Researcher: The target is a Tat pathway signal sequence domain protein from Phyllobacteriaceae.

Target sequence: MRSAAAWGRILTAALLASAVPLHGAAAQEAGETSPAAILSVELNGLQPTETGCRFTFVVSNGLGGELASAAFELVLFDKAGMVSRMTIVDFKDLPQGKTKVRQFDFSGVDCANLGRVLVNDATDCTGTGIDARACIRDLKTETRADVAFGT

Starting nanobody, numbered sequentially along the chain: DVQLVESGGGLVQPGGSLRLSCAASGFTFSLYFMGWFRQAPGKEREFIGAITRRTGFPFYAVSVKGRFTISRDNSKNTLYLQMNSLRPEDTAVYYCAAVNRRDFNPRKDYDYWGQGTLVTVSS

Structure prediction before any mutation:
Amino acid sequence: MRSAAAWGRILTAALLASAVPLHGAAAQEAGETSPAAILSVELNGLQPTETGCRFTFVVSNGLGGELASAAFELVLFDKAGMVSRMTIVDFKDLPQGKTKVRQFDFSGVDCANLGRVLVNDATDCTGTGIDARACIRDLKTETRADVAFGT
Amino acid sequence: DVQLVESGGGLVQPGGSLRLSCAASGFTFSLYFMGWFRQAPGKEREFIGAITRRTGFPFYAVSVKGRFTISRDNSKNTLYLQMNSLRPEDTAVYYCAAVNRRDFNPRKDYDYWGQGTLVTVSS
Repeated sequence: MRSAAAWGRILTAALLASAVPLHGAAAQEAGETSPAAILSVELNGLQPTETGCRFTFVVSNGLGGELASAAFELVLFDKAGMVSRMTIVDFKDLPQGKTKVRQFDFSGVDCANLGRVLVNDATDCTGTGIDARACIRDLKTETRADVAFGT
Repeated sequence: DVQLVESGGGLVQPGGSLRLSCAASGFTFSLYFMGWFRQAPGKEREFIGAITRRTGFPFYAVSVKGRFTISRDNSKNTLYLQMNSLRPEDTAVYYCAAVNRRDFNPRKDYDYWGQGTLVTVSS
């Protein structure tokens, strides 16, 4: 009569690997029916001139129609955060799907003292089948300059 | 024909509040940038702040940011300046101004000016 009660020492060396959530990419709905409409405006560069500052914009019309006119009111801020200039940039016509480069010279503006460029409003947004609000609603801004640019 | 008429000035204690109005006539008010300026005795006129046409986006000089609020009522052709936490250094004649240009410096480039209203902040 010998019952060997085996004492179960459960050494669970189970490393609970934390399941890393695989939602590393936000699954954006694929636009099988239509892609998002985008008017892309990039502040591509700032170049000092003899009298001021030259802005280079790269503009691409992805709104799904021809823009006959697109113009924006910009607010320029200095590095102290003060508004220093109000100006209208007129990109004129923007063919569907084409990228255009537009340059504007602003006399009396110091490129090195620009802190921010705000797109404050669209002052003209016209074209066949173009909603007048589309130039702000569907606007995507980017900058390659050392200045914040956007809405 | 263009007129800008300020009102609401007066004597107020330090820490007090006042609301200034600027009644506009003789132009299409909603198409104009509007600004507020002040001039203390013996000093140069100082920019206080402005508000954009159409969208009504306000912006301010550093000296008043957080204490003053600019607004506009396009249906009443009226510009407002709400002044809170007033200090003795805010004592000045306050002016409203208007401009309708495509490219300008909003801290100084105004075409029409009011006659001013006196604000005195004194204990």

Modeller: All structures and binding outcomes here are computed predictions, not measurements.

Researcher: Characterise the effect of R102P, in the binder's CDR3, on binding.

Modeller: Neutral: predicted binding is essentially unaltered, so the starting design remains the baseline. R102 rests against target I88, and their backbones share a hydrogen bond. Proline gives up the packing but keeps the bond, which suggests the arginine side chain contributes little.

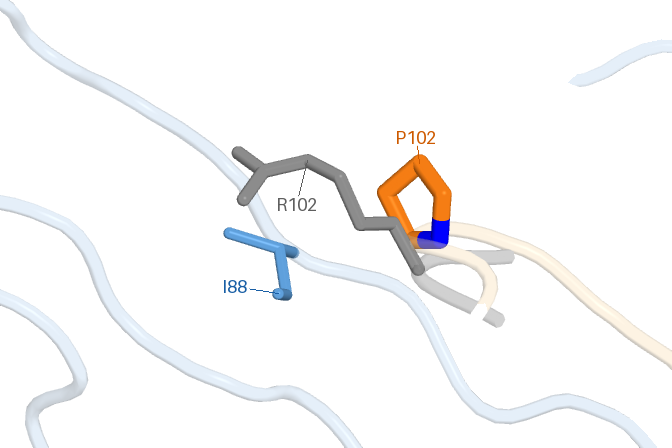
R102P beside target I88, with the old side chain in gray, the new one in orange and the target's residues in blue. Throughout, dashed lines are the polar contacts of just the one model drawn; the discussion ignores those that don't recur across predictions.

Researcher: So if I introduce R54Y+P106E, does binding go down?

Modeller: Yes, it is predicted to drop sharply. In the baseline, R54 in CDR2 forms a salt bridge with target D121, while P106 in CDR3 sits against target V83, R85 and M86. Tyrosine removes a complementary charge, and glutamate brings a charge to a partly nonpolar patch. Either could hurt, but the variant cannot be placed reliably, and the two effects cannot be separated.

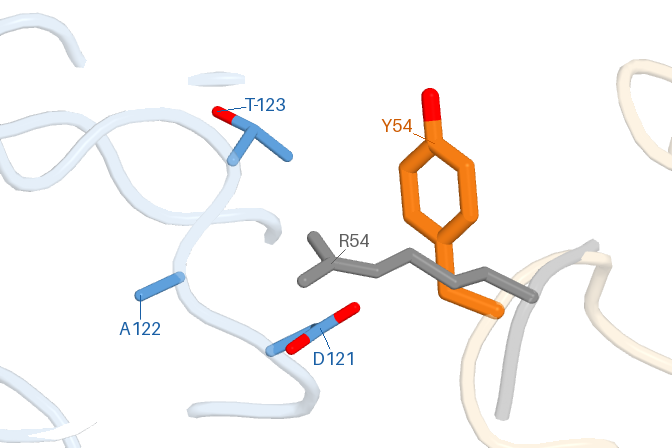
R54Y near target D121, A122 and T123, with the variant laid onto the baseline's pose.

Researcher: Is binding better after P106S alone, or not?

Modeller: It's predicted to be worse, so proline stays. Serine makes no lasting contact where proline met target V83, R85 and M86, and the binder adopts a different pose. The ring probably supplies both nonpolar surface and a restraint on the loop's shape.

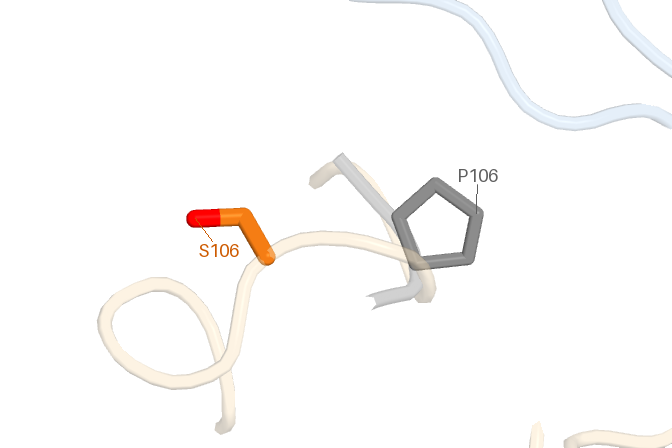
P106S, with the old binder laid onto the new pose.

Researcher: Rate F104Y+N105G, both in CDR3, as positive, negative or null for affinity.

Modeller: Negative, most likely, with a large predicted loss. Binder F104 lies against target M86 and hydrogen-bonds to it backbone to backbone, whereas N105 only grazes target S84. The variant has no dependable pose. The added hydroxyl may be hard to bury, or glycine may loosen the loop, but this round cannot tell which matters.

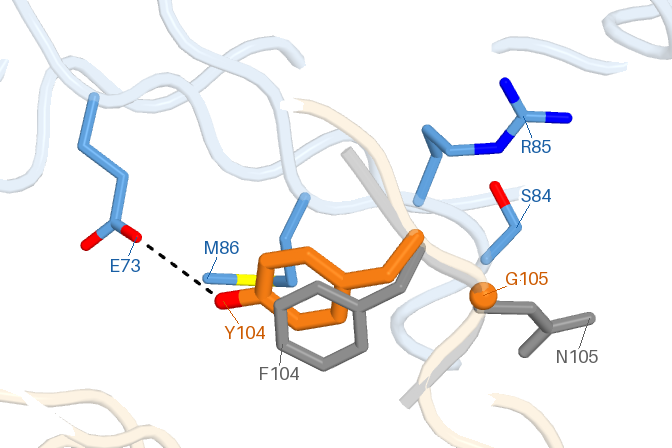
F104Y+N105G with target E73, S84, R85 and M86.

Researcher: Would the P58A variant bind the target less well than the baseline?

Modeller: No, it is expected to bind better, and it becomes the baseline. Neither proline nor alanine at this CDR2 position touches the target consistently, though binder P106 gains packing against target S84. The effect may be indirect, as the contacts at 58 don't explain it.

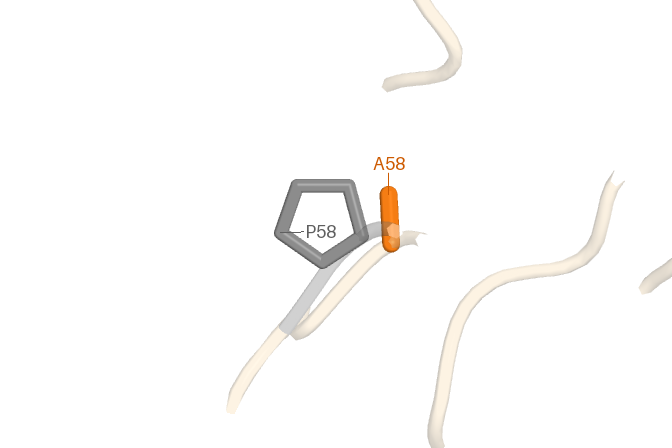
P58A in the binder's CDR2.

Researcher: With A58 in place, characterise the effect of R102P.

Modeller: Neutral again: modelled binding hardly moves, and arginine stays. Proline loses the packing against target I88, preserves the backbone bond to it, and adds a hydrogen bond from its backbone to target T87, with no net benefit.

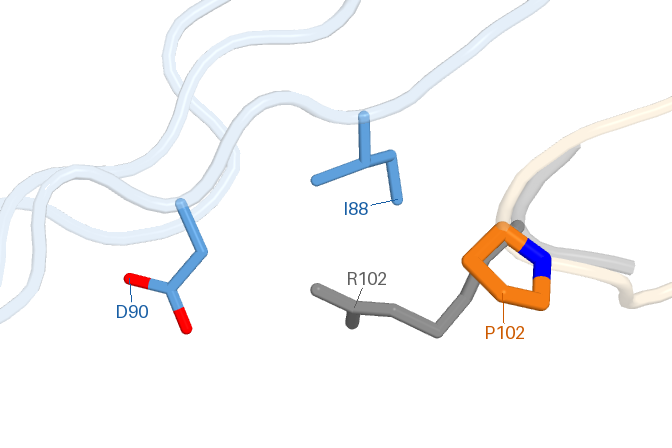
R102P with target I88 and D90.

Researcher: If I introduce F104L, does binding go down?

Modeller: Yes, it drops in the prediction. Leucine retains both the backbone bond and the packing with target M86, and binder T52 now meets that methionine too. The contacts alone don't account for the loss, but a broad, flat ring may cover this surface better than a smaller, branched side chain.

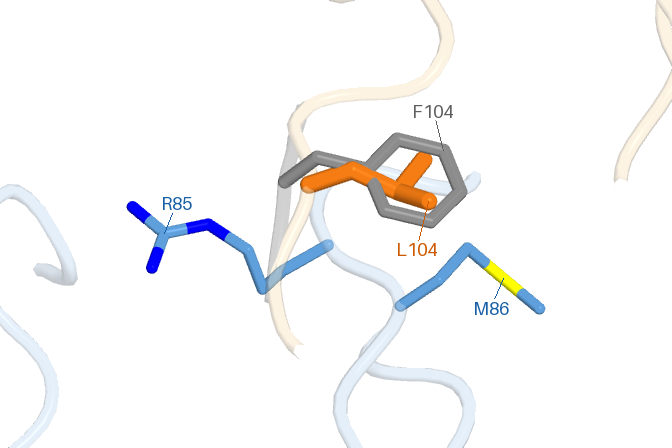
F104L with target R85 and M86.

Researcher: Is binding better after P106Y, or not?

Modeller: No, it's predicted to be far worse. The baseline's proline nestles against target S84, R85 and M86, whereas the tyrosine variant has no trustworthy placement. Since small, polar serine also does poorly, I infer that the site suits proline's compact, rigid ring in particular.

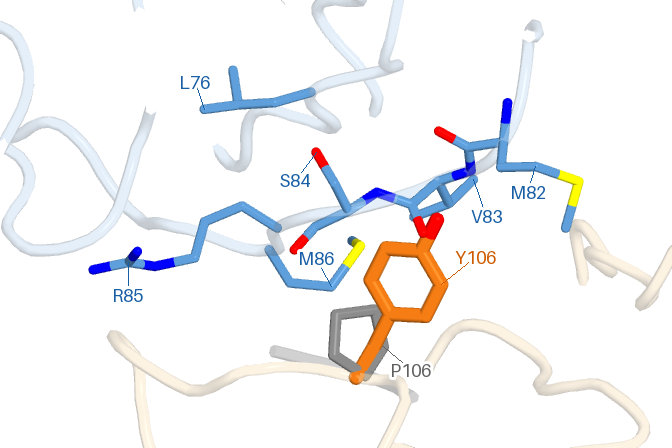
P106Y laid onto the baseline's pose, near target L76 and M82 through M86.

Researcher: Rate T55R+D103P as positive, negative or null for affinity.

Modeller: Strongly negative, by the prediction. Binder T55 in CDR2 hydrogen-bonds to target N120 and leans on D121. Binder D103 in CDR3 forms a salt bridge with target R85, and both touches and hydrogen-bonds to T87. Arginine might crowd the first site, and proline might distort the backbone between binder residues 102 and 104. The variant's pose is too uncertain to check, and neither change can be blamed alone.

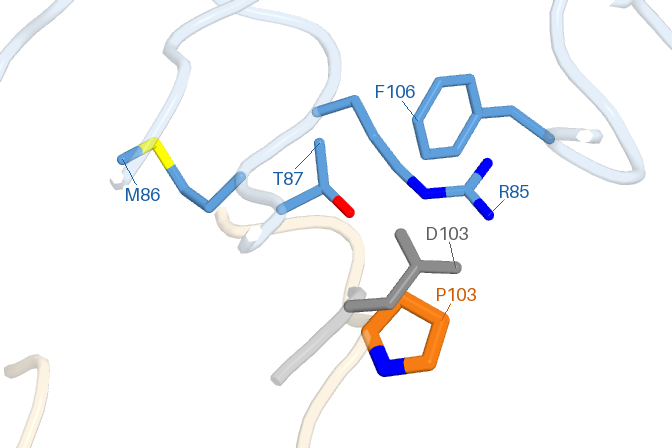
D103P laid onto the baseline's pose, with target R85, M86, T87 and F106.

Researcher: Would the R102V variant bind less well than the baseline?

Modeller: No, it is expected to bind about as well, and the baseline stands. Like arginine, valine contacts target I88 and bonds to its backbone. Elsewhere, binder V62 picks up target M82. A positive charge at 102 appears dispensable.

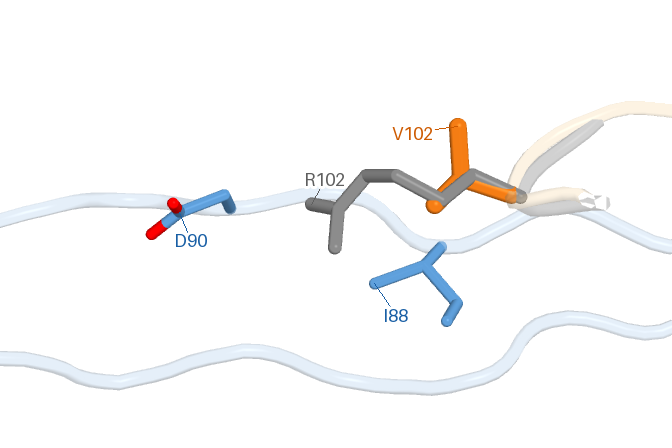
R102V with target I88 and D90.

Researcher: Characterise the effect of F104M.

Modeller: Unfavourable: predicted binding suffers. Methionine keeps the packing and backbone bond with target M86. Binder T52 and V62 even gain contact with target M86 and M82 respectively, and the backbone of binder R102 bonds to target T87. Those gains don't explain a loss. As with leucine, being hydrophobic seems insufficient, and phenylalanine's shape may be what counts.

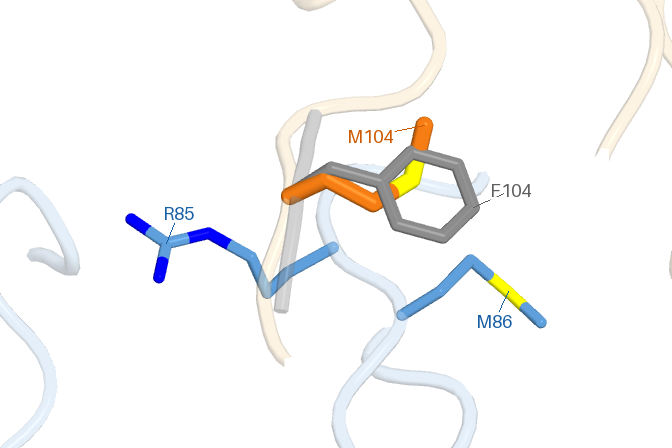
F104M with target R85 and M86.

Researcher: So if I introduce R102Y, does binding go down?

Modeller: Yes, computed binding falls. Tyrosine still lies against target I88, but its backbone now pairs with that of target T87 instead, and binder P106 loses touch with target S84. Arginine, proline and valine all keep the I88 backbone bond, so the bulky ring may be nudging the loop out of its preferred alignment with the target strand.

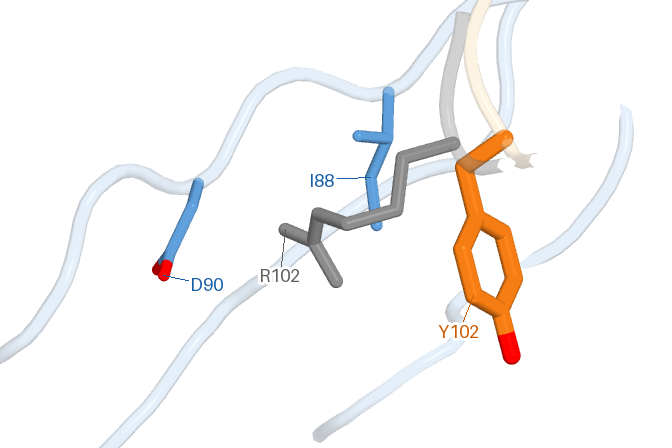
R102Y with target I88 and D90.

Researcher: Is binding better after F57R, in CDR2, or not?

Modeller: Better, yes, as modelled, so F57R joins P58A in the baseline. Going into this round, F57 rests on target F77. Arginine instead lies along target L118, close to target R116, where like charges would ordinarily repel. Meanwhile, binder F59 gains packing against target V75 and F77, and framework F47 against target V83. This extra hydrophobic contact may outweigh the repulsion.

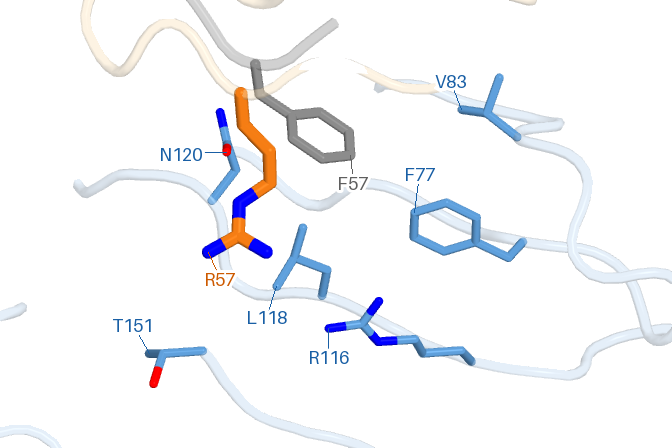
F57R among target F77, V83, R116, L118 and N120.

Researcher: Rate D103Q as positive, negative or null for affinity.

Modeller: Null, most likely: the prediction is about level, and aspartate stays. Glutamine keeps the packing against target T87 but loses the salt bridge to target R85. That bridge may be worth little overall, perhaps because pairing the charges costs them favourable contact with water.

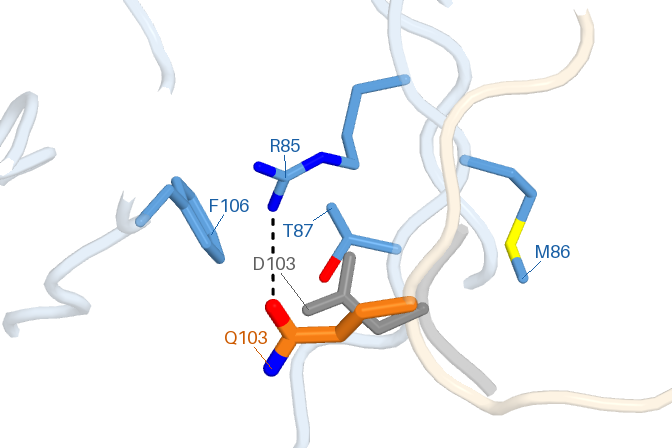
D103Q with target R85, M86, T87 and F106.

Researcher: Would the F33V+R102P variant bind less well than the baseline?

Modeller: No, it is predicted to bind better, and both changes are kept. In CDR1, the smaller V33 still reaches target M86, while binder P102 sheds the packing against target I88 and retains the backbone bond. Binder F59 now also meets target M86, and binder R57 hydrogen-bonds to target N120. Valine may leave its neighbours room to settle. However, although R102P is neutral on earlier baselines, F33V never appears alone, so the gain belongs to the pair.

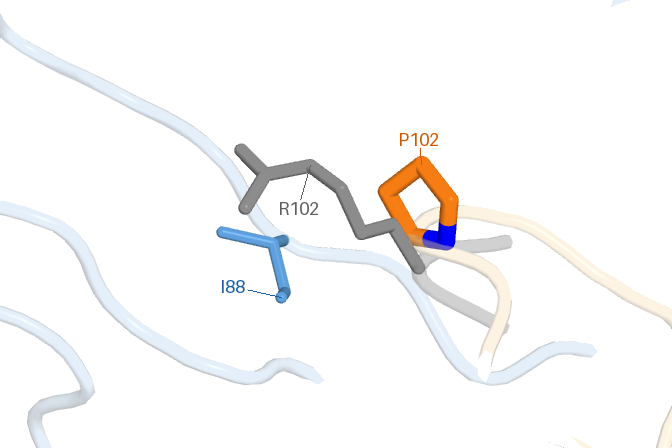
R102P beside target I88.

Researcher: Which design comes out best overall?

Modeller: The one carrying F33V+F57R+P58A+R102P. It is predicted to bind far better than the start, with a confidently modelled interface.

Its sequence: DVQLVESGGGLVQPGGSLRLSCAASGFTFSLYVMGWFRQAPGKEREFIGAITRRTGRAFYAVSVKGRFTISRDNSKNTLYLQMNSLRPEDTAVYYCAAVNRPDFNPRKDYDYWGQGTLVTVSS

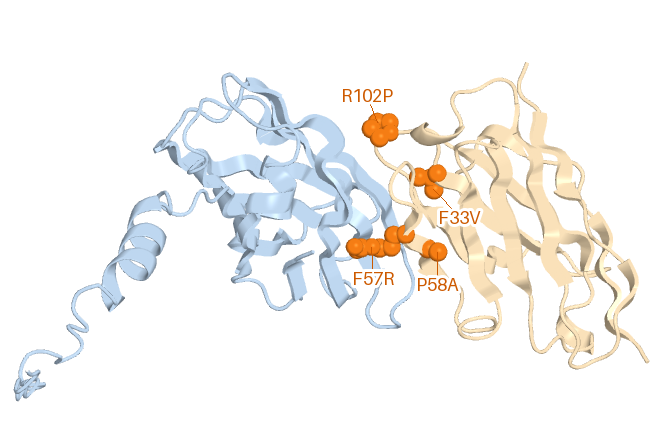
The whole final complex, with the target in pale blue, the binder in pale orange and the side chains that differ from the start as orange spheres.

Researcher: What does this target want from a binder?

Modeller: The predictions favour a CDR3 that follows the target strand, with binder 102 and 104 bonding to the backbones of target I88 and M86. They prefer phenylalanine at 104 and proline at 106. Position 102 accepts arginine, proline or valine, and 103 accepts aspartate or glutamine.

They also favour covering the target's hydrophobic patch. Binder F59 spans target V75, F77, V83, M86 and L118, while framework F47 and A61 meet target M82. The preferred setting for this is arginine at binder 57, alanine at 58, and valine at 33 together with proline at 102. Binder R53, R54 and R107 form salt bridges with target E73, D121 and D78 respectively, though no round isolates their worth.

The predictions argue against leucine or methionine at 104, serine or tyrosine at 106, and tyrosine at 102. They strongly disfavour R54Y+P106E, F104Y+N105G and T55R+D103P, each judged only as a pair.